The binder covers an exposed β-strand edge near the C-terminus of its target, the UPF0102 protein DRP61_00665 from an Omnitrophica bacterium, along with an adjoining hydrophobic patch and one side of a helix. All structures and binding effects described here are computed, and none has been measured.

Target sequence: MNDSFDYFEDLAVNYLKQRGYKVLERNFRSFLGEIDIIAKDKGVLCFVEVKGRTFPYKYGPLEAVSKSKRKKIERCAFCYLKQKGLFSLRARFDVLSVVKFREGLEFYLIKGAFNLEE

Starting minibinder, 88 residues: MRFGFEAERDADGVLPMPKRRAEEFPLEALRELAEEALDVLGLAELSSREALRWFLASEEAELFIARRGYEAHLRRDGDWIVARSTRL

Backbone model:
Amino acid sequence: MNDSFDYFEDLAVNYLKQRGYKVLERNFRSFLGEIDIIAKDKGVLCFVEVKGRTFPYKYGPLEAVSKSKRKKIERCAFCYLKQKGLFSLRARFDVLSVVKFREGLEFYLIKGAFNLEE
Amino acid sequence: MRFGFEAERDADGVLPMPKRRAEEFPLEALRELAEEALDVLGLAELSSREALRWFLASEEAELFIARRGYEAHLRRDGDWIVARSTRL
């Protein structure tokens, strides 16, 4: 049930901590959507989308966060900010791809992959 | 207009991601040069290329690639794409 996604999310959390992030919450859910990881990076509040893949993997792009998914993440982020009383705080949206190869892991962290529309 | 990368070997002798200098050119030209640099550095996997495309599409994005004992950091700095590498 929680096999591949929980595994990649655990790897993602560990990697973000190594990058100096302070992880605040995992798997935040609202009626408007879900956010995989909520963290701070040097005081900046970040909503992180985690994508995981396992070798073998010959050809295939890292899946982009679709326009529809971005809107859901954005709406869910607003719910979080309202719930925590963090009104007017600017959010940064990050994407972290974790790829497992036979010989090890690779991480691709994109800080600021998209921003909230004002 | 000329394009170039600056690179220094790290303490372990590994050639890091090159630093590109752009004097004046569109983002498409930067993309082509950055993809060429990935080929030279042996990071020509599709995953790396897609992450680079995401990085190039956003004005504020920074890209970190961590693999096989090193981490590469790409960011924009004015007219430059700055690439640096450190041992993990």

At the start, the binder's third strand pairs with the target's edge: Glu62, Phe64 and Ala66 form backbone hydrogen bonds with target Lys111, Leu109 and Phe107, respectively. From the second helix, Trp54 rests on target Ala64, Ile110 and Ala113, while Glu71 in the fourth strand reaches target Tyr15 and Arg19.

Each candidate is made from the incumbent, the best design so far, and compared with it. Residues belong to the binder unless marked as the target's.

## Candidate 1

How does the A44S, E45A, R68G variant bind compared with the incumbent? It is predicted to bind more tightly.

Loop position 44 has no steady target contact before or after. Glu45, in the second helix, only grazes target Phe101 and Glu106, and loop residue Arg68 grazes target Glu103; their replacements lose these contacts. Elsewhere, Trp54 gains packing on target Phe114 and Leu63 on target Ile110, while Glu60 loses its hydrogen bond to target Asn115. Removing an acid near target Glu106 may help, but no substitution is isolated. All three carry forward.

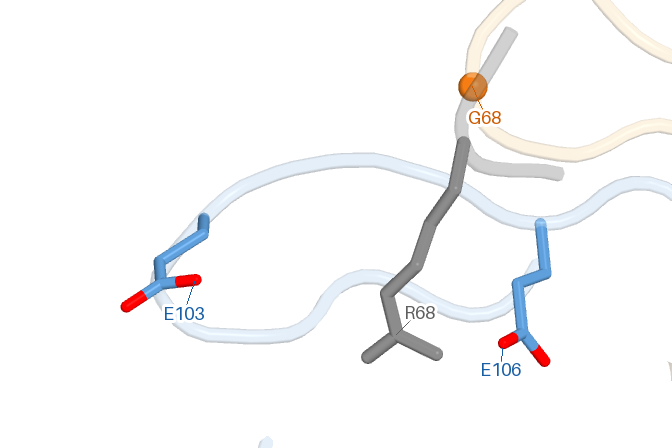
R68G near target Glu103 and Glu106, with the old side chain gray, the new residue orange and target residues blue. Each close-up shows one of several predicted models, with close polar atoms joined by dashes; the description keeps to bonds found in a majority of the models.

## Candidate 2

Do E50R, L63W and I65V damage binding? They do; predicted binding suffers badly.

In the incumbent, helical Glu50 lies against target Leu62 and Glu63, while strand residues Leu63 and Ile65 meet target Ile110 and Tyr108. Arginine might seem a better neighbor for target Glu63, but the variant has no reliable placement, so contacts cannot identify the cause.

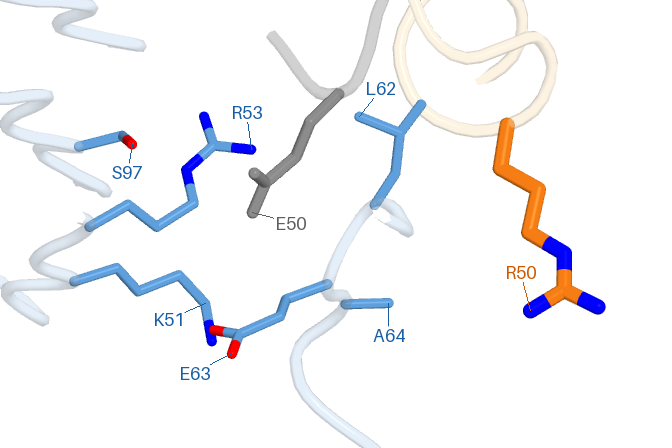
E50R laid onto the earlier pose, near target Arg53, Leu62 and Glu63.

## Candidate 3

Are L46F, S58D and F64S a help, a hindrance, or neither? A large hindrance, by prediction.

Phe64 covers target Arg19, Leu109 and Lys111, which serine is too small to match. Helical Leu46 has no steady contact, and loop residue Ser58 only brushes target Gly112, Ala113 and Asn115. With no trustworthy model of the new complex, blame cannot be divided.

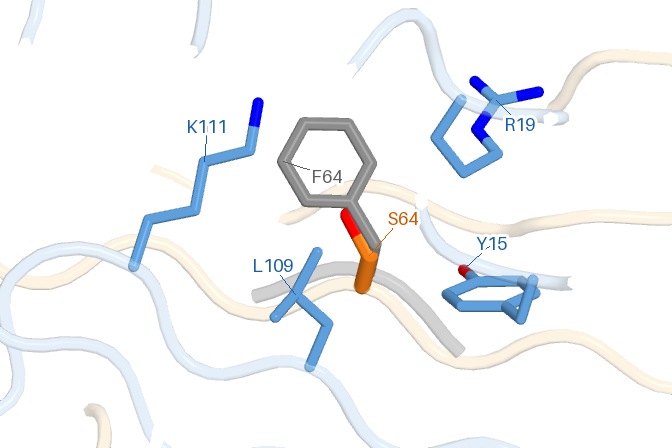
F64S beside target Tyr15, Arg19, Leu109 and Lys111.

## Candidate 4

Is the A45I, E60I, E71D variant affinity-enhancing, affinity-reducing, or neutral? It is computed to be strongly affinity-reducing.

Ala45 and loop residue Glu60 make little or no contact, but Glu71 hydrogen-bonds to target Tyr15 and forms a salt bridge with target Arg19. The shorter aspartate may not reach both, although the variant's placement is too uncertain to tell.

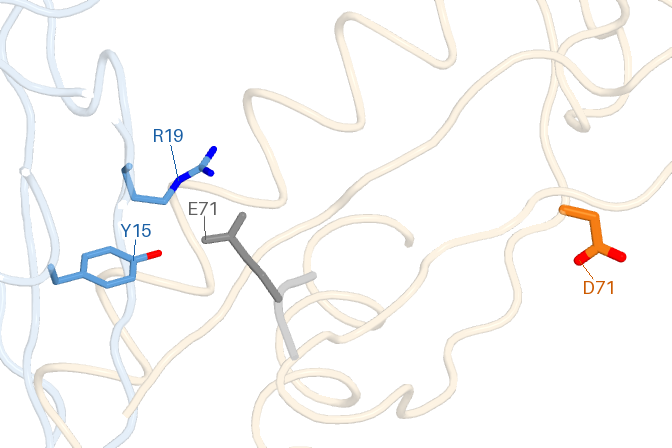
E71D overlaid on the earlier pose, with target Tyr15 and Arg19.

## Candidate 5

How does binding with A11P, P16S and S47P compare with the incumbent's? It is predicted to be tighter.

Positions 11 and 16 make no steady target contact. Ser47 skims target Tyr57, Glu106 and Tyr108, and proline skims only the last. The Ser48 backbone gains a hydrogen bond to target Tyr108 and Glu60 regains target Asn115, while Ala66 loses packing on target Phe107. Proline often suits a helix's first turn and may steady this one. This candidate becomes the incumbent.

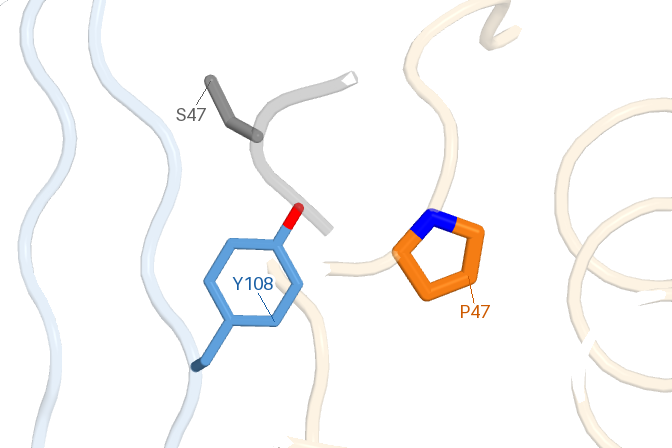
S47P beside target Tyr108, with the old binder laid onto the new pose.

## Candidate 6

Is binding harmed by S48D, A51E and E60L? Yes, severely, according to the prediction.

Helical Ser48 and Ala51 both sit against target Tyr108, and Glu60 hydrogen-bonds to target Asn115. Burying acids against an aromatic ring could be costly, and leucine's side chain cannot hydrogen-bond. No dependable complex emerges to confirm either explanation.

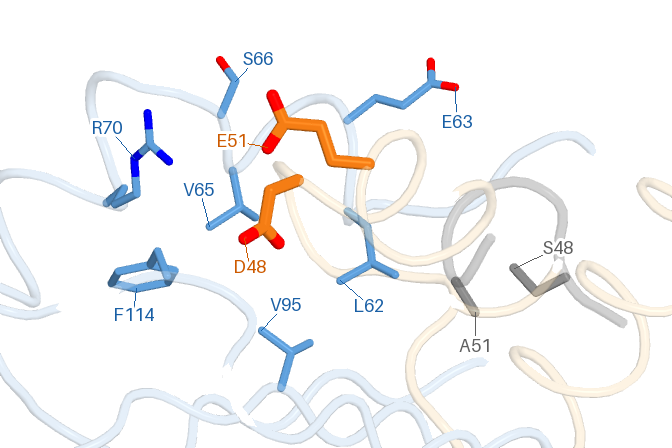
A51E and S48D on the earlier pose, with target Leu62, Glu63, Val95 and Phe114.

## Candidate 7

What is the verdict on E50I, R53K and A61G: help, hindrance, or neither? A predicted hindrance.

Ile50 keeps contact with target Leu62 and Glu63 without glutamate's like charge, but Lys53 drops the salt bridge that helical Arg53 makes to target Glu63. In the loop, Gly61 no longer brushes target Ile110. Ser58 trades its hydrogen bond to the target Gly112 backbone for packing on target Ala113, and Glu60 releases target Asn115. Together, these polar losses may outweigh the relieved repulsion.

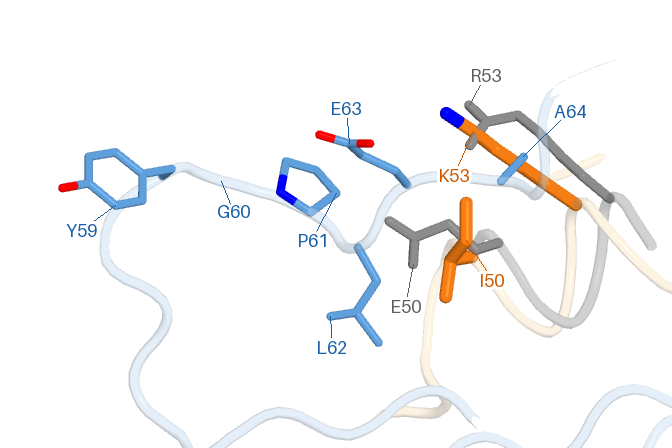
E50I and R53K near target Gly60, Leu62 and Glu63.

## Candidate 8

Do S48N, E62W and I65V enhance affinity, reduce it, or leave it alone? They sharply reduce expected affinity.

Ser48 and Ile65 both lean on target Tyr108, while Glu62 pairs with target Lys111 through its backbone. The variant cannot be placed with confidence. I65V also appears in candidate 2, making thinner packing on that tyrosine a suspect, though an unproven one.

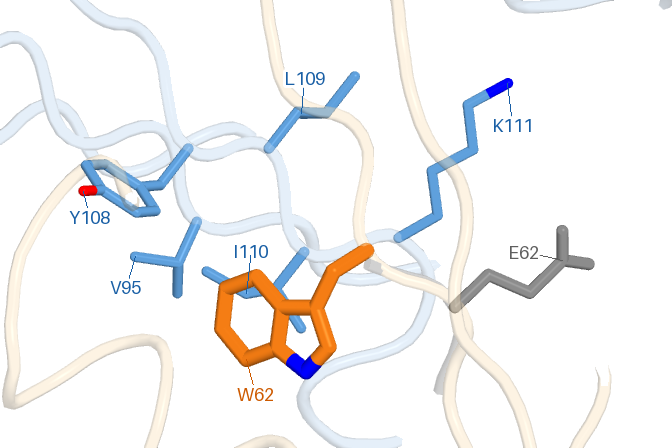
E62W superimposed on the earlier pose, near target Leu109, Ile110 and Lys111.

## Candidate 9

How does the F55L, A61E, A66L variant bind relative to the incumbent? Far more weakly, as modelled.

Helical Phe55 and loop residue Ala61 both lightly touch target Ile110. Ala66 lies against target Tyr15 while pairing with target Phe107. Leucine might fit awkwardly there, but no clear binding arrangement is available to show it.

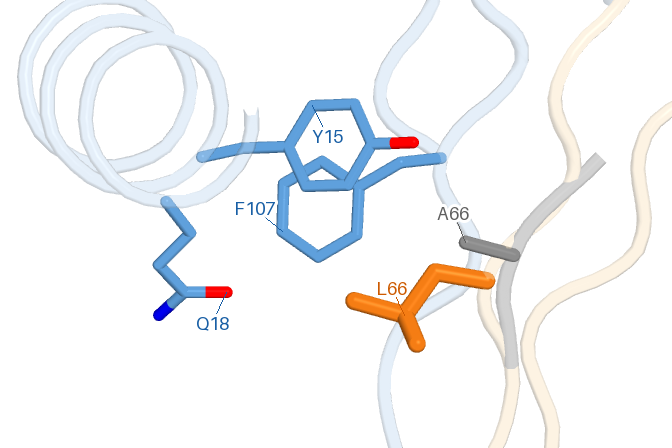
A66L beside target Tyr15, Gln18 and Phe107.

## Candidate 10

Do E50S, E62S and A66R impair binding? They do; computed binding weakens.

The new contacts look reasonable. Ser50 hydrogen-bonds to the target Leu62 backbone, Ser62 preserves strand pairing, and Arg66 adds packing on target Phe107 and a hydrogen bond to target Gln18. However, position 50 leaves target Gly60 and Glu63, and Arg53 loses its salt bridge. This mixture does not clearly explain the decline.

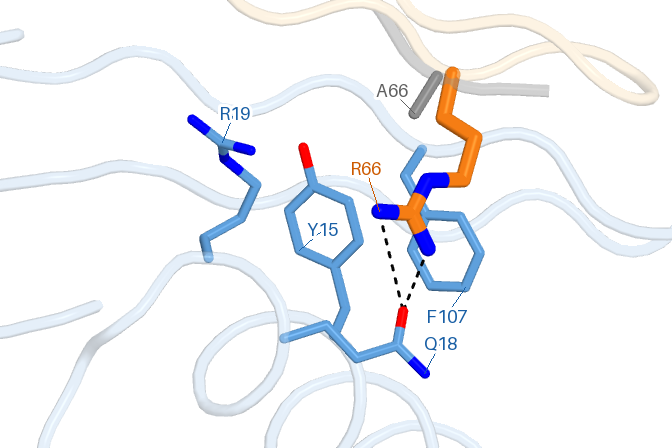
A66R among target Tyr15, Gln18, Arg19 and Phe107.

## Candidate 11

Do L46P, E62D and A66Q help, hinder, or neither? Neither, really; predicted binding is about the same.

Pro46 keeps only a glancing contact with target Tyr108. Asp62 and Gln66 preserve their backbone bonds, and glutamine adds packing on target Phe107, so position 66 can hold more than alanine. Losing the Arg53 salt bridge and Glu71's bond to target Tyr15 may offset that gain. The incumbent stays.

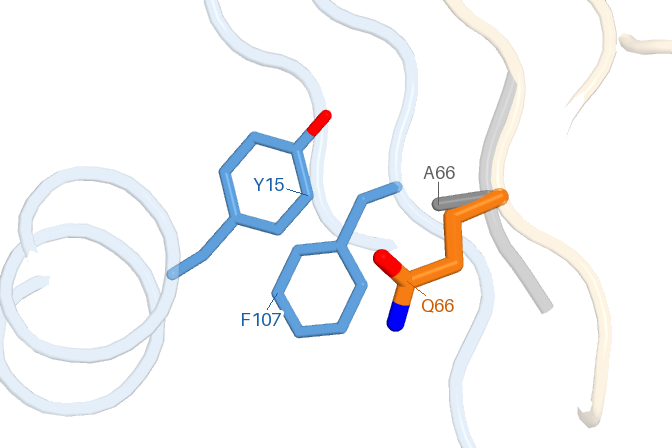
A66Q with target Tyr15 and Phe107.

## Candidate 12

Is the A45P, F64S, W80F variant enhancing, reducing, or neutral for affinity? Roughly neutral, by computation.

Pro45 gives up a faint contact with target Glu106, and position 80, in the fifth strand, remains off the interface. Ser64 loses packing on target Leu109 and Lys111 but keeps its backbone bond, which may matter more than the ring. Thus F64S, also in candidate 3, is tolerable in this setting. Nothing carries forward.

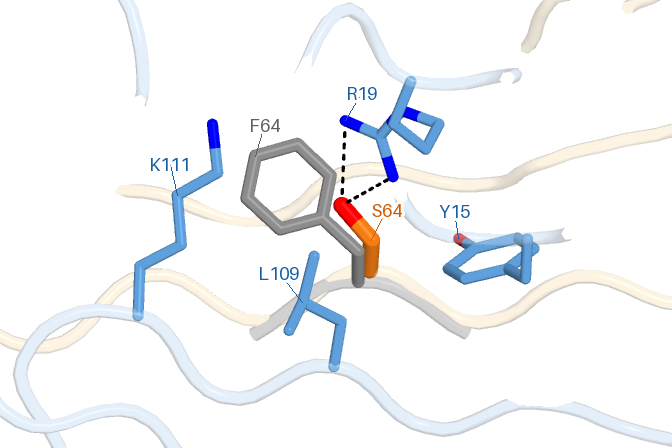
F64S near target Tyr15, Arg19, Leu109 and Lys111.

## Candidate 13

How does binding with E50Q, S58G and A66I compare with the incumbent's? It is predicted to be much weaker.

Gln50 retains target Gly60 but leaves target Leu62 and Glu63, and Gly58 loses the bond to target Gly112. Ile66 keeps strand pairing and adds packing on target Phe107. Although Pro47 and Trp54 gain contacts, Ser48 lets go of target Tyr108, suggesting a less favorably seated helix.

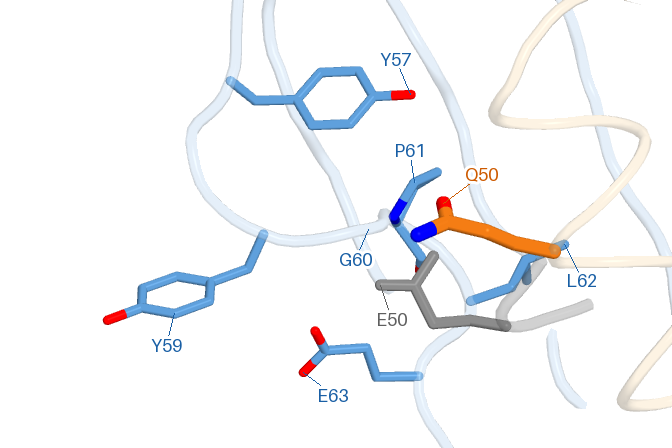
E50Q near target Gly60, Leu62 and Glu63.

## Candidate 14

Do A45K, I65F and E71W damage binding? Yes; modelled binding deteriorates greatly.

Ala45 scarcely meets target Glu106, but the other positions are more engaged. Phenylalanine could crowd target Tyr108 where Ile65 fits, and tryptophan removes the carboxylate that bonds to target Tyr15. Both remain inferences, since the complex is poorly defined.

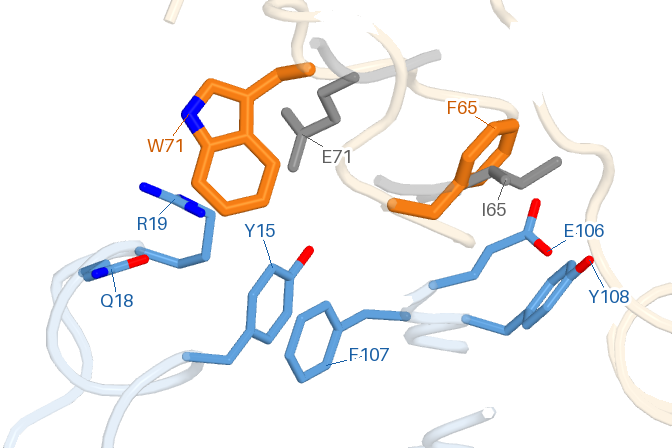
E71W and I65F laid onto the earlier pose, with target Tyr15, Arg19 and Tyr108.

## Candidate 15

Are E60L, A66L and L88T a help, a hindrance, or neither? A major hindrance to predicted binding.

Terminal Leu88 only grazes target Arg19. Replacing Glu60 removes its bond to target Asn115, and leucine again replaces the alanine against target Tyr15. E60L and A66L each appear in earlier steep declines, but without a credible new pose neither can be singled out.

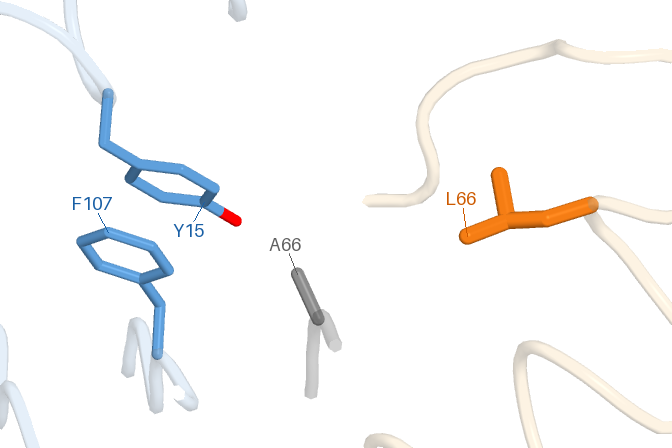
A66L on the earlier pose, beside target Tyr15 and Phe107.

## Candidate 16

Is the A45E, W54D, F64D variant affinity-enhancing, affinity-reducing, or neutral? Strongly affinity-reducing, in the prediction.

Trp54 fills a hydrophobic patch formed by target Leu62, Val95, Ile110, Ala113 and Phe114. Aspartate would leave much of it empty and introduce a charge that prefers water. The other new acids fall near target Glu106 and Leu109. Losing tryptophan is a plausible main cause, but it is not isolated, and no convincing complex is found.

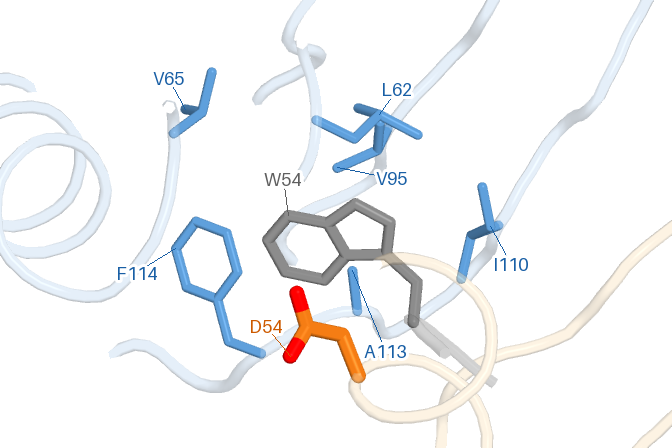
W54D overlaid on the earlier pose, among target Val95, Ile110, Ala113 and Phe114.

## Candidate 17

How does the S48M, F64Q, R67K variant bind compared with the incumbent? It is expected to bind about as well.

Met48 still rests on target Tyr108 but loses the backbone hydrogen bond. Gln64 keeps strand pairing without phenylalanine's packing. On the same strand, Lys67 forms a salt bridge with target Glu106 in place of arginine's with target Glu103, suggesting that either positive side chain suits this acidic stretch. The incumbent is retained.

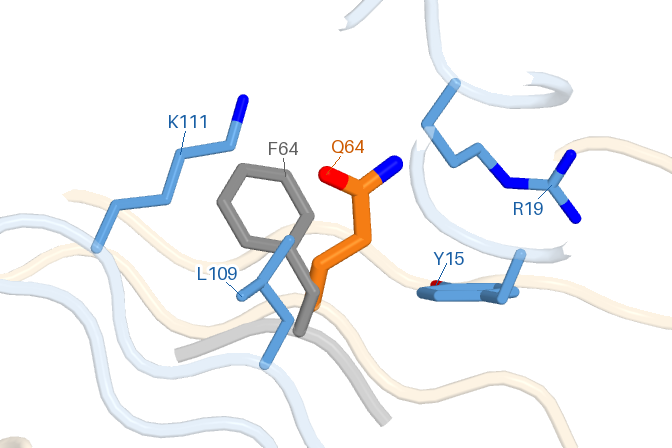
F64Q beside target Tyr15, Arg19, Leu109 and Lys111.

## Candidate 18

Do R20E, E32A and S58D damage binding? They don't; predicted binding improves.

Loop position 20 and first-helix position 32 make no steady target contact. Asp58 loses serine's bond to target Gly112, only brushing that residue and target Asn115. Elsewhere, Ser44 gains backbone and side-chain hydrogen bonds to target Glu106, and Leu46 meets target Tyr57. Glu50's like-charge contact with target Glu63 disappears, as do the Arg53 salt bridge and Ser48's bond to target Tyr108. The benefit may come indirectly from a reseated helix, with no single substitution clearly responsible. All three are kept.

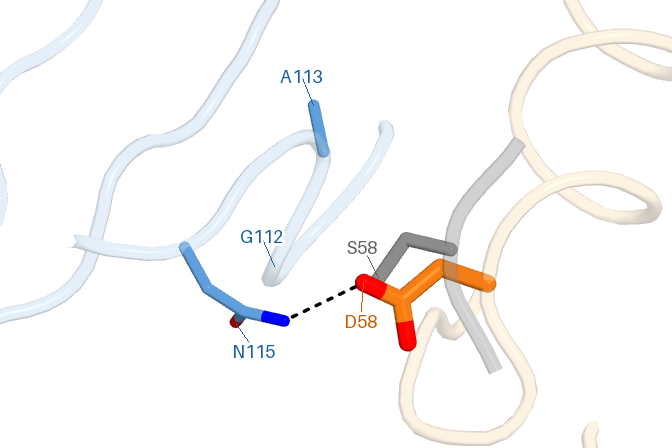
S58D near target Gly112, Ala113 and Asn115.

## What the predictions favor

Candidate 18 is the best design overall and is predicted to bind far better than the start, with a confidently modelled interface. It carries A11P, P16S, R20E, E32A, A44S, E45A, S47P, S58D and R68G.

Final sequence: MRFGFEAERDPDGVLSMPKERAEEFPLEALRALAEEALDVLGLSALPSREALRWFLADEEAELFIARGGYEAHLRRDGDWIVARSTRL

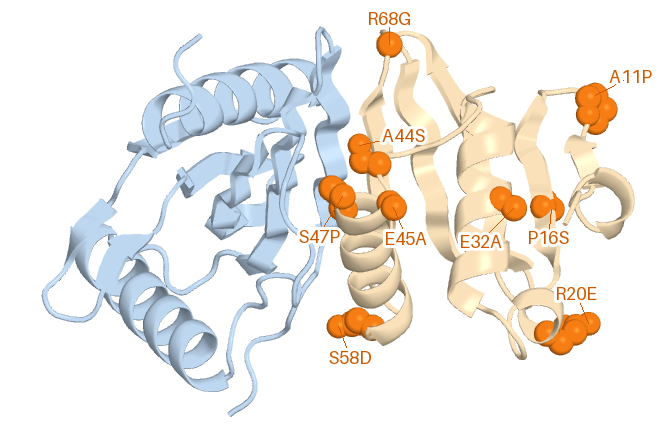
The final complex, with the target pale blue, the binder pale orange and side chains that differ from the start as orange spheres.

The predictions favor a strand whose positions 62, 64 and 66 pair with the backbone of target Lys111, Leu109 and Phe107. Side chains here have some freedom: aspartate at 62, serine or glutamine at 64, and glutamine at 66 all occur in neutral candidates.

Beside that strand, they favor a large aromatic, Trp54, in the patch around target Val95, Ile110 and Phe114, with compact Pro47, Ser48 and Ala51 joining Ile65 around target Tyr108. Polar partners line the rim. Glu71 meets target Tyr15 and Arg19, Ser44 and a positive residue at 67 meet target Glu106, and Glu50 forms a salt bridge with target Arg53. The salt bridge from the binder's own Arg53 appears dispensable.

Because substitutions come in groups, the warnings are provisional. The predictions disfavor candidates with an acid at 51 or 54, valine or phenylalanine at 65, leucine or isoleucine at 60 or 66, or aspartate or tryptophan in place of Glu71.